Target: AlpA family phage regulatory protein, from Moraxellaceae

Target sequence: MTNKNQPFTLPPQGVSRAKQILQLLPIGKTSFYKLVKEGKFPAPIKLGANTTVWRNADVLAWLESLEQQATA

Starting antibody Fv, numbered sequentially along each chain: VH: EVQLLESGGGLVQPGGSLRLSCAASGFTLNTYDMSWVRQAPGKGLEWVSSIVAGKSFAYYADSVKGRFTISRDNSKNTLYLQMNSLRAEDTAVYYCARDYFLMSPNYRGMDVWGQGTTVTVSS VL: QAVLTQPASLSASPGASASLTCTLRSGINVGKSNIYWYQQKPGSPPQYLLRYLSDSWKQQGSGVPSRFSGSKDASANAGILLISGLQSEDEADYYCMIRRVFVHVFGGGTKLTVL

Predicted starting complex, target first:
């Protein structure tokens, strides 16, 4: 039996879809896509008509910047 | 009244296991990030683990990765810390705390704490 | 090379002010860091006091008196907890904390004695 409790990770060299990113954020799909639309989240990479991903390094840098924001 | 109440501490031998519980009242536990923080006798605070509000994503201090698992049972409004492969340096009072992830509009520290439960790892 | 360094102890007189410092390791810029502060009295769990990034981006914990405030000393790369009008009940251990991506880090704590 495989260990189902393995922690989710966000390796810097990889990419993730919205579903994966949403697992680590305390927000829902609507709020997430609002951030994307407003340019307040890293720009996605389109790998085709149906596939949108984000660079994990960009997501991690964005997370780090939240504790460094001087203005709302 | 908003409260957290830890239980499940005790004396255990090295290599043993314990499960700590943290019962929440006055708020819905699943709507907040939750954290475990420990304090060894005569020492300072050490963050142990956190779980994201409404999600199964959890993250851990390097000192406990692979040995400890944070989880919650929403039907019981209770947070858990499963501690395996216990070591003498895990001896501490363990606090659960209500927390906030960085994206929370409030950007708060851990604002509700339990009284703590004591874990002693000794031969 | 601790991430956060706090002096082990500090003494001050009732009615005076105390400045508690939290020095960040080289490579972490205090000017860009939210500094969280906690108070812990003997036999009790910690209590959240406040968060300070800047004067325009700060938050006081619920019920925490306004005589507790945050600031920073950029030249020392340090966060500061200022306690004015010291009272005997302010005698406690004080911890600073920062958050990094999926990590929380506490300082070693400062024991404040009010004499």
């Amino acid at each position: 039996m495989t260990n189902k409790n393995q922690p989710f990770t966000l390796p810097p060299q990889g990419v993730s879809r919205a579903k994966q990113i949403l697992q680590l954020l305390p927000i829902g799909k609507t709020s997430f896509y609002k951030l994307v639309k407003e340019g307040k989240f890293p720009a996605p990479i389109k790998l085709g008509a149906n596939t949108t991903v984000w660079r994990n390094a960009d997501v991690l840098a964005w997370l780090e910047s939240l504790e460094q924001q001087a203005t709302a | 009244e908003v409260q957290l109440l830890e239980s499940g501490g005790g004396l255990v031998q090295p290599g043993g296991s314990l499960r700590l519980s943290c019962a929440a009242s006055g708020f819905t536990l699943n709507t907040y990030d939750m954290s475990w923080v420990r304090q060894a006798p005569g020492k300072g605070l050490e963050w142990v683990s956190s779980i994201v509000a409404g999600k199964s994503f959890a993250y851990y201090a390097d000192s406990v990765k692979g040995r400890f698992t944070i989880s919650r049972d929403n039907s019981k409004n209770t947070l858990y810390l499963q501690m395996n492969s216990l070591r003498a340096e895990d001896t501490a009072v363990y606090y659960c705390a209500r927390d906030y992830f960085l994206m929370s509009p409030n950007y708060r520290g851990m604002d509700v704490w339990g009284q703590g439960t004591t874990v002693t790892v000794s031969s | 090379q601790a991430v956060l360094t706090q002096p082990a102890s500090l003494s001050a007189s009732p009615g005076a002010s105390a400045s508690l410092t939290c020095t960040l390791r080289s490579g972490i810029n205090v000017g860009k860091s939210n500094i969280y502060w906690y108070q812990q009295k003997p036999g009790s769990p910690p209590q959240y006091l406040l968060r300070y990034l800047s004067d325009s981006w700060k938050q006081q914990g619920s019920g925490v008196p306004s005589r507790f405030s945050g600031s920073k000393d950029a030249s020392a790369n340090a966060g500061i907890l200022l306690i004015s009008g010291l009272q005997s009940e302010d005698e406690a251990d004080y911890y600073c904390m920062i958050r990094r991506v999926f990590v929380h880090v506490f300082g070693g704590g400062t024991k404040l004695t009010v004499l």

All structures and effects on binding below are computed predictions, not measurements.

## Light-chain K32T

K32T in light-chain CDR-L1 ranked far worse than the starting design, which remained the template. Light-chain Lys32 had rested against target Gln68. Threonine may be too short to reach it, but the mutant could not be placed reliably on the target, so the cause of so large a drop was unclear.

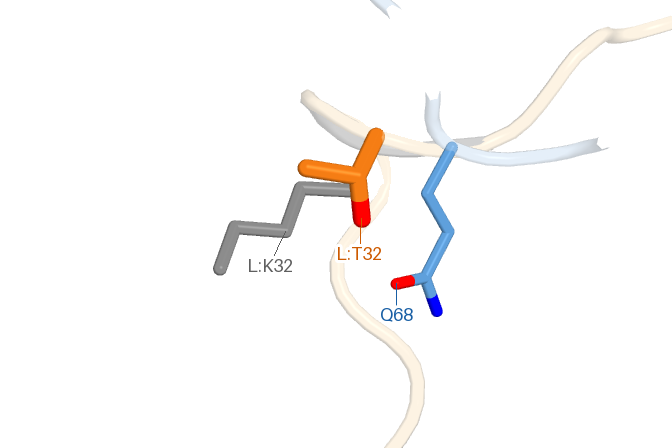
Light-chain K32T laid onto the earlier pose near target Gln68, with the old side chain gray, the new one orange and the target blue. Only one of the repeated predictions is pictured each time, with dashes for its possible hydrogen bonds; some don't hold up in repeat predictions, and the text doesn't count them.

## Heavy-chain F101H

With F101H in heavy-chain CDR-H3, predicted binding improved, and this mutant became the template. Phenylalanine had contacted target Leu25, Pro26 and Leu63. Histidine kept the first two and added a hydrogen bond to the backbone of target Leu24, while heavy-chain Val52 lost touch with target Pro26. A ring that can also satisfy a polar backbone group probably suited this site better than a purely hydrophobic one.

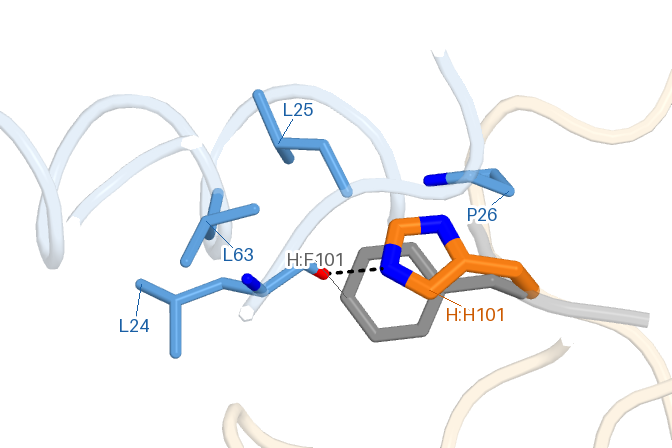
Heavy-chain F101H with target Leu24, Leu25, Pro26 and Leu63.

## Heavy-chain M103L / light-chain W57K

Heavy-chain M103L with light-chain W57K ranked higher, and both were carried forward. In CDR-H3, leucine kept methionine's contacts with target Pro26, Ile27 and Trp62 but traded Leu25 for Leu66. In CDR-L2, tryptophan had lain against target Ala70, whereas lysine only grazed Gln68 to Ala70. The pose also shifted, and light-chain Asn34 gained a hydrogen bond to the target Glu67 backbone. Neither substitution could be credited alone.

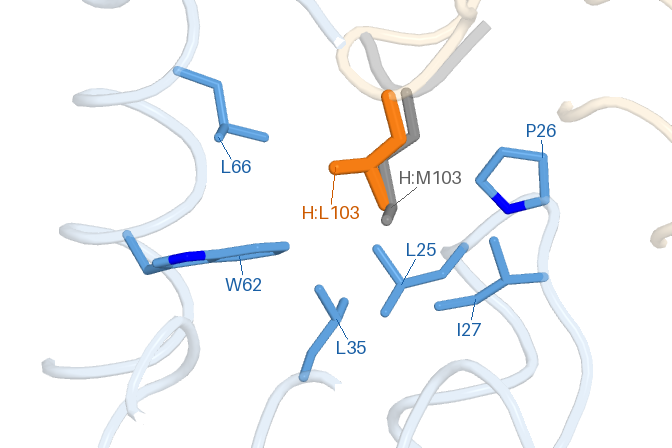
Heavy-chain M103L with target Leu25, Pro26, Ile27, Trp62 and Leu66.

## Heavy-chain K55T

The calculation disfavored K55T in heavy-chain CDR-H2. Lysine had hydrogen-bonded to the backbone of target Leu22, Leu25 and Ile27, where a helix runs into a loop. Threonine merely leaned on target Gln23, and a new salt bridge from light-chain Arg99 to target Glu67 did not compensate. Lysine's long reach and charged amine likely suited the carbonyls at this helix end.

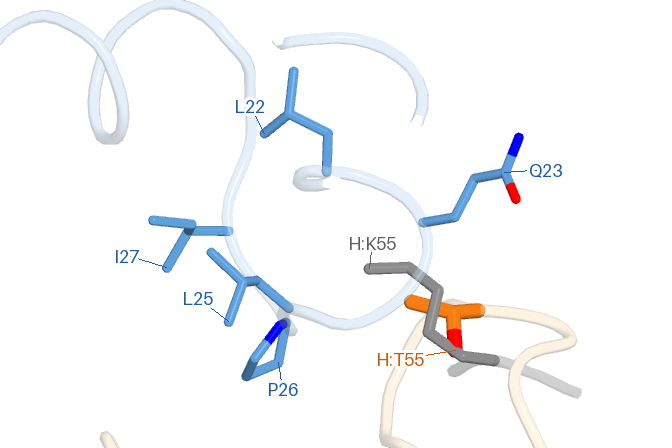
Heavy-chain K55T with target Leu22, Gln23, Leu25 and Ile27.

## Heavy-chain V52I/P105V

Heavy-chain V52I/P105V left predicted binding essentially unchanged, and the template was kept. In CDR-H2, isoleucine retained valine's contact with target Pro26 and added Leu24. In CDR-H3, proline had only brushed target Ala72, and its replacement found no steady partner. The extra hydrophobic contact brought no net benefit in this pairing.

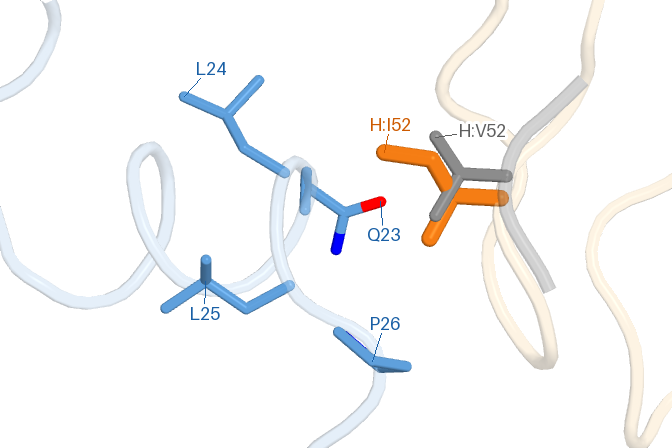
Heavy-chain V52I with target Gln23, Leu24, Leu25 and Pro26.

## Heavy-chain L103M/Y107R

Heavy-chain L103M/Y107R, both in CDR-H3, ranked better and became the template. The restored methionine regained target Leu25 and gave up Leu66. Where tyrosine had hydrogen-bonded to target Glu67, arginine formed a salt bridge, and it also bonded to the target Leu66 backbone and contacted Ala70. Pairing a positive charge with the glutamate was a plausible source of the gain, although Y107R was never tested alone.

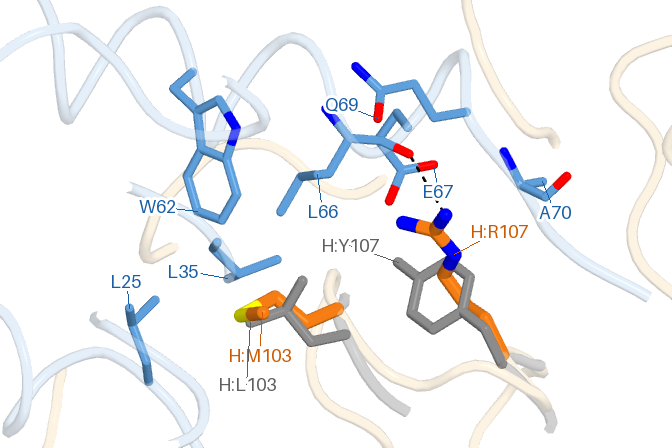
Heavy-chain L103M/Y107R with target Leu25, Trp62, Leu66, Glu67 and Ala70.

## Heavy-chain H101L / light-chain R99T

Combining heavy-chain H101L with light-chain R99T sharply reduced predicted binding. In the template, the histidine bonded to the target Leu24 backbone, while the CDR-L3 arginine hardly reached target Glu67. Leucine's side chain cannot make that bond, which may have contributed. However, the mutant gave no trustworthy pose, and the two effects could not be separated.

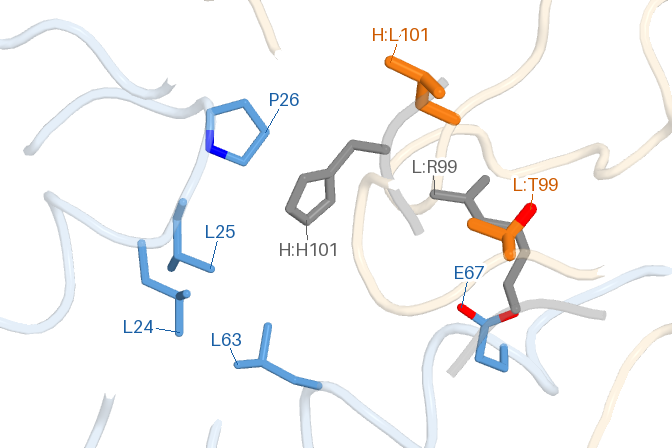
Heavy-chain H101L and light-chain R99T with target Leu24, Leu25, Pro26 and Glu67.

## Heavy-chain F57Y/R107L

Heavy-chain F57Y/R107L ranked about level with the template and was not adopted. In CDR-H2, tyrosine kept phenylalanine's contacts with target Phe8, Gln23 and Leu24 and added a hydrogen bond to the Phe8 backbone. Leucine retained only target Ala70, losing arginine's salt bridge and backbone bond. Either the tyrosine offset those losses or the arginine mattered less than its contacts suggested.

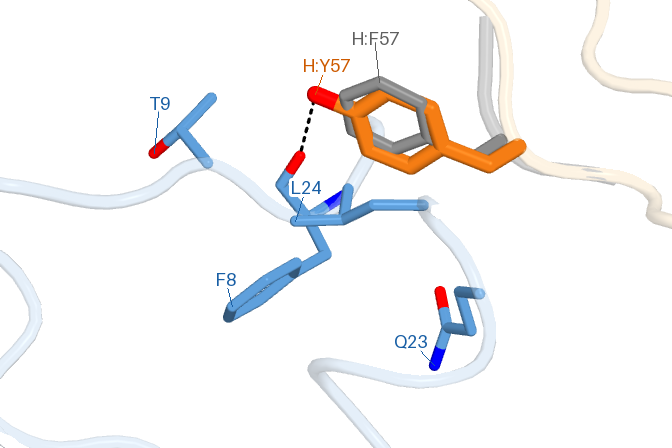
Heavy-chain F57Y with target Phe8, Thr9, Gln23 and Leu24.

## Heavy-chain F57Y / light-chain V101F

Heavy-chain F57Y paired with light-chain V101F ranked lower. This time tyrosine lost contact with target Phe8. In CDR-L3, valine had sat against target Leu63 and Glu64, with its own backbone hydrogen-bonded to Glu64. Phenylalanine contacted target Leu60 and Glu64 without that bond. Its bulk may have displaced the loop from the helix, though the tyrosine could also have contributed.

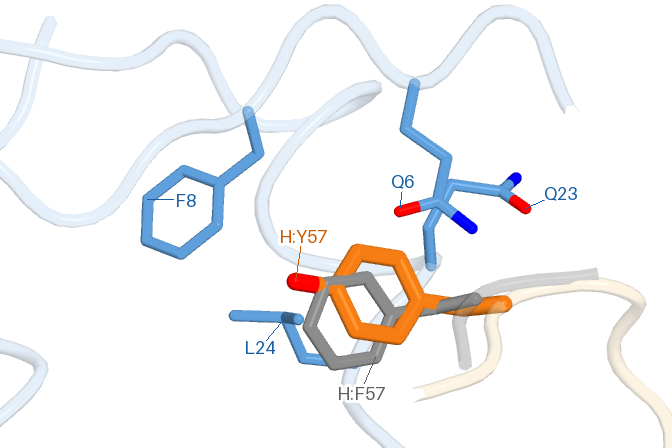
Heavy-chain F57Y with target Gln6, Phe8, Gln23 and Leu24.

## Heavy-chain A53E/K55N

Heavy-chain A53E/K55N, both in CDR-H2, was strongly disfavored by the calculation. Asparagine kept only lysine's bond to the target Leu25 backbone. Glutamate pressed on target Pro26, which alanine had only skimmed, and heavy-chain Val52 lost target Leu25 and Pro26. Removing a positive charge and adding a negative one near backbone carbonyls probably compounded the lost packing.

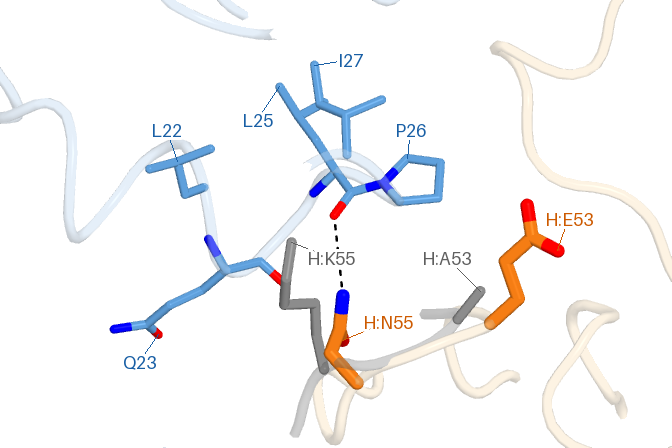
Heavy-chain A53E/K55N with target Leu22, Leu25, Pro26 and Ile27.

## Heavy-chain F57Y/M103L

Predicted binding was about the same with heavy-chain F57Y/M103L, so the template stood. Tyrosine bonded to the target Phe8 backbone. Leucine covered target Leu25, Pro26, Ile27 and Trp62 as methionine had, and reached Leu66 too. This hydrophobic patch appeared to accept either side chain, hinting that the earlier gains involving heavy-chain position 103 owed more to the accompanying substitutions.

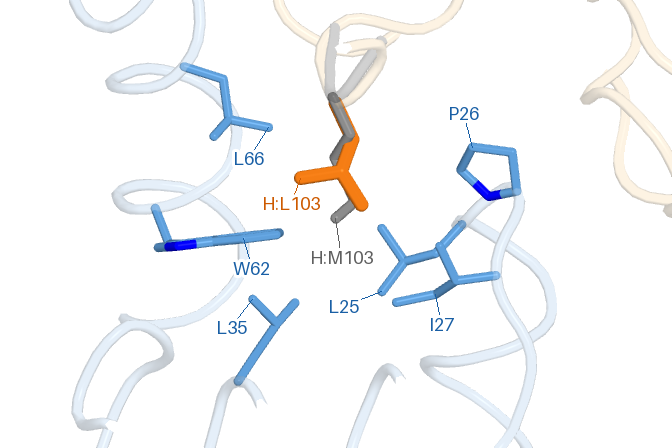
Heavy-chain M103L with target Leu25, Pro26, Ile27, Trp62 and Leu66.

## Heavy-chain H101I / light-chain R99G

The mutant carrying heavy-chain H101I and light-chain R99G ranked worse. Isoleucine kept target Pro26 but lost histidine's contact with Leu25 and its bond to the Leu24 backbone. Glycine, like arginine, scarcely met target Glu67, which gained a hydrogen bond from heavy-chain Tyr100 and lost one from light-chain Asn34. Loss of the histidine seemed the likelier cause, but glycine could also have loosened CDR-L3.

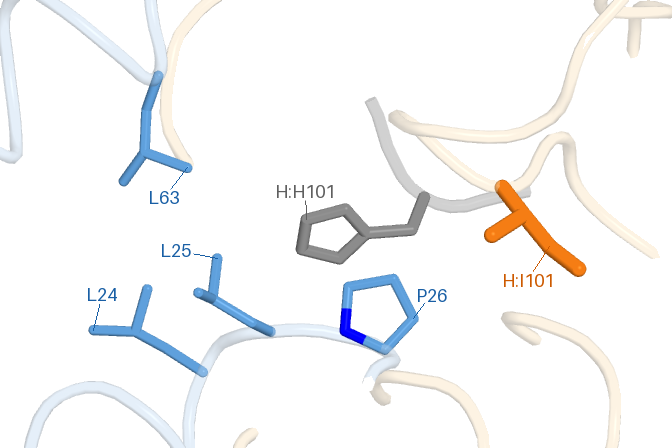
Heavy-chain H101I with target Leu24, Leu25, Pro26 and Leu63.

## Light-chain R100H/V101F

Light-chain R100H/V101F ranked far lower than the template. Both CDR-L3 residues had held target Glu64, arginine through a salt bridge and valine through its backbone. Histidine, shorter and mostly uncharged, made only glancing contact, and phenylalanine again lacked the backbone bond and swapped target Leu63 for Leu60. Losing both polar links to one glutamate may explain the size of the drop.

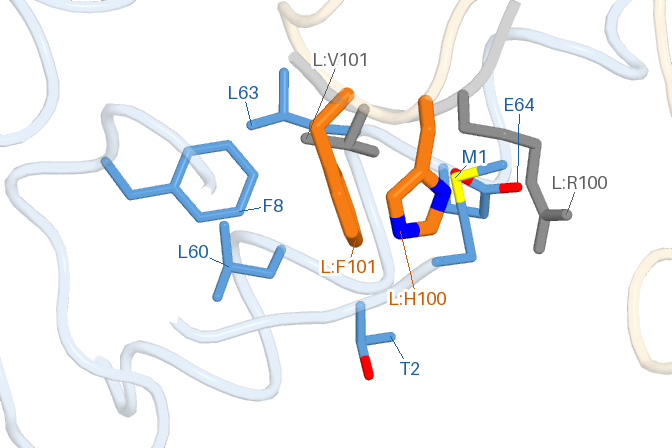
Light-chain R100H/V101F with target Leu60, Leu63 and Glu64.

## Heavy-chain S56A/R107D

Heavy-chain S56A/R107D reduced predicted binding. In CDR-H2, serine and alanine both stayed at the fringe of the interface, near target Gln23. Aspartate kept none of arginine's contacts with target Leu66, Glu67 and Ala70, and light-chain Asn34 lost its bond to the Glu67 side chain. Since leucine had been tolerated here in another pair, charge repulsion was a likelier explanation than the missing salt bridge alone.

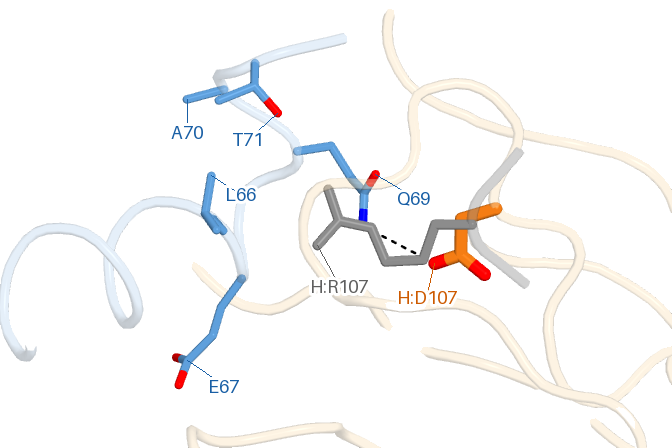
Heavy-chain R107D with target Leu66, Glu67 and Ala70.

## Heavy-chain A53V/P105Y

The calculation disfavored heavy-chain A53V/P105Y. Tyrosine, like proline, only brushed target Thr71 and Ala72. The new valine lay against target Pro26, while heavy-chain Val52 lost target Leu25 and Pro26, as it had in the mutant containing A53E. A residue larger than alanine may therefore have crowded out its neighbor, although removing proline could also have altered CDR-H3.

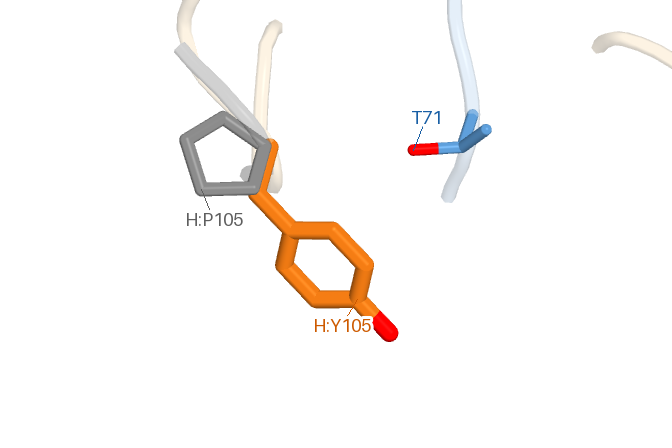
Heavy-chain P105Y with target Thr71.

## Final design and target preferences

The best design was the template established by heavy-chain L103M/Y107R. It differed from the start by heavy-chain F101H/Y107R and light-chain W57K and ranked far better, with a moderately confident predicted interface.

Final sequence: VH: EVQLLESGGGLVQPGGSLRLSCAASGFTLNTYDMSWVRQAPGKGLEWVSSIVAGKSFAYYADSVKGRFTISRDNSKNTLYLQMNSLRAEDTAVYYCARDYHLMSPNRRGMDVWGQGTTVTVSS VL: QAVLTQPASLSASPGASASLTCTLRSGINVGKSNIYWYQQKPGSPPQYLLRYLSDSKKQQGSGVPSRFSGSKDASANAGILLISGLQSEDEADYYCMIRRVFVHVFGGGTKLTVL

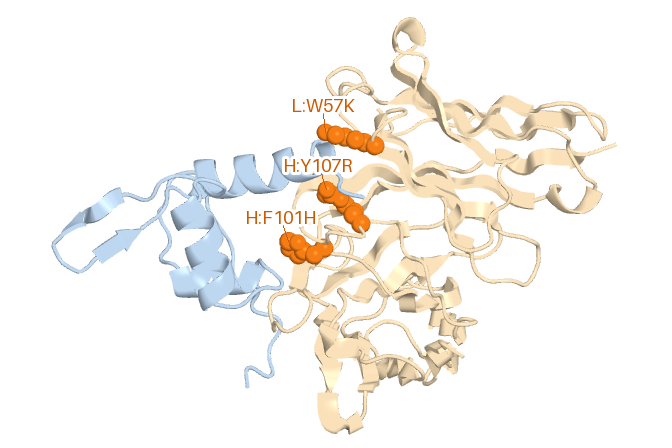
The final complex, with the target pale blue, the binder pale orange and side chains that differ from the start as orange spheres.

Along target Leu22 to Ile27, the predictions favored backbone hydrogen bonds from heavy-chain Lys55 and His101, surrounded by hydrophobic packing. On the heavy chain, that packing came from valine or isoleucine at 52, an aromatic ring at 57, and methionine or leucine at 103, which also reached target Trp62.

Along the target helix bearing Glu64 and Glu67, they favored positive or hydrogen-bonding partners: light-chain Arg100 and the backbone of a compact Val101 for the former, and heavy-chain Arg107 with light-chain Asn34 and Tyr36 for the latter. Light-chain Lys32 and Lys57 both engaged target Gln68 in the final model.

The clearest substitutions to avoid, each disfavored on its own, were light-chain K32T and heavy-chain K55T. On the weaker evidence of paired substitutions, the predictions also favored keeping heavy-chain 53 small, heavy-chain 101 a hydrogen-bonding ring rather than aliphatic, heavy-chain 107 free of negative charge, light-chain 100 long and basic, and light-chain 101 free of aromatic bulk.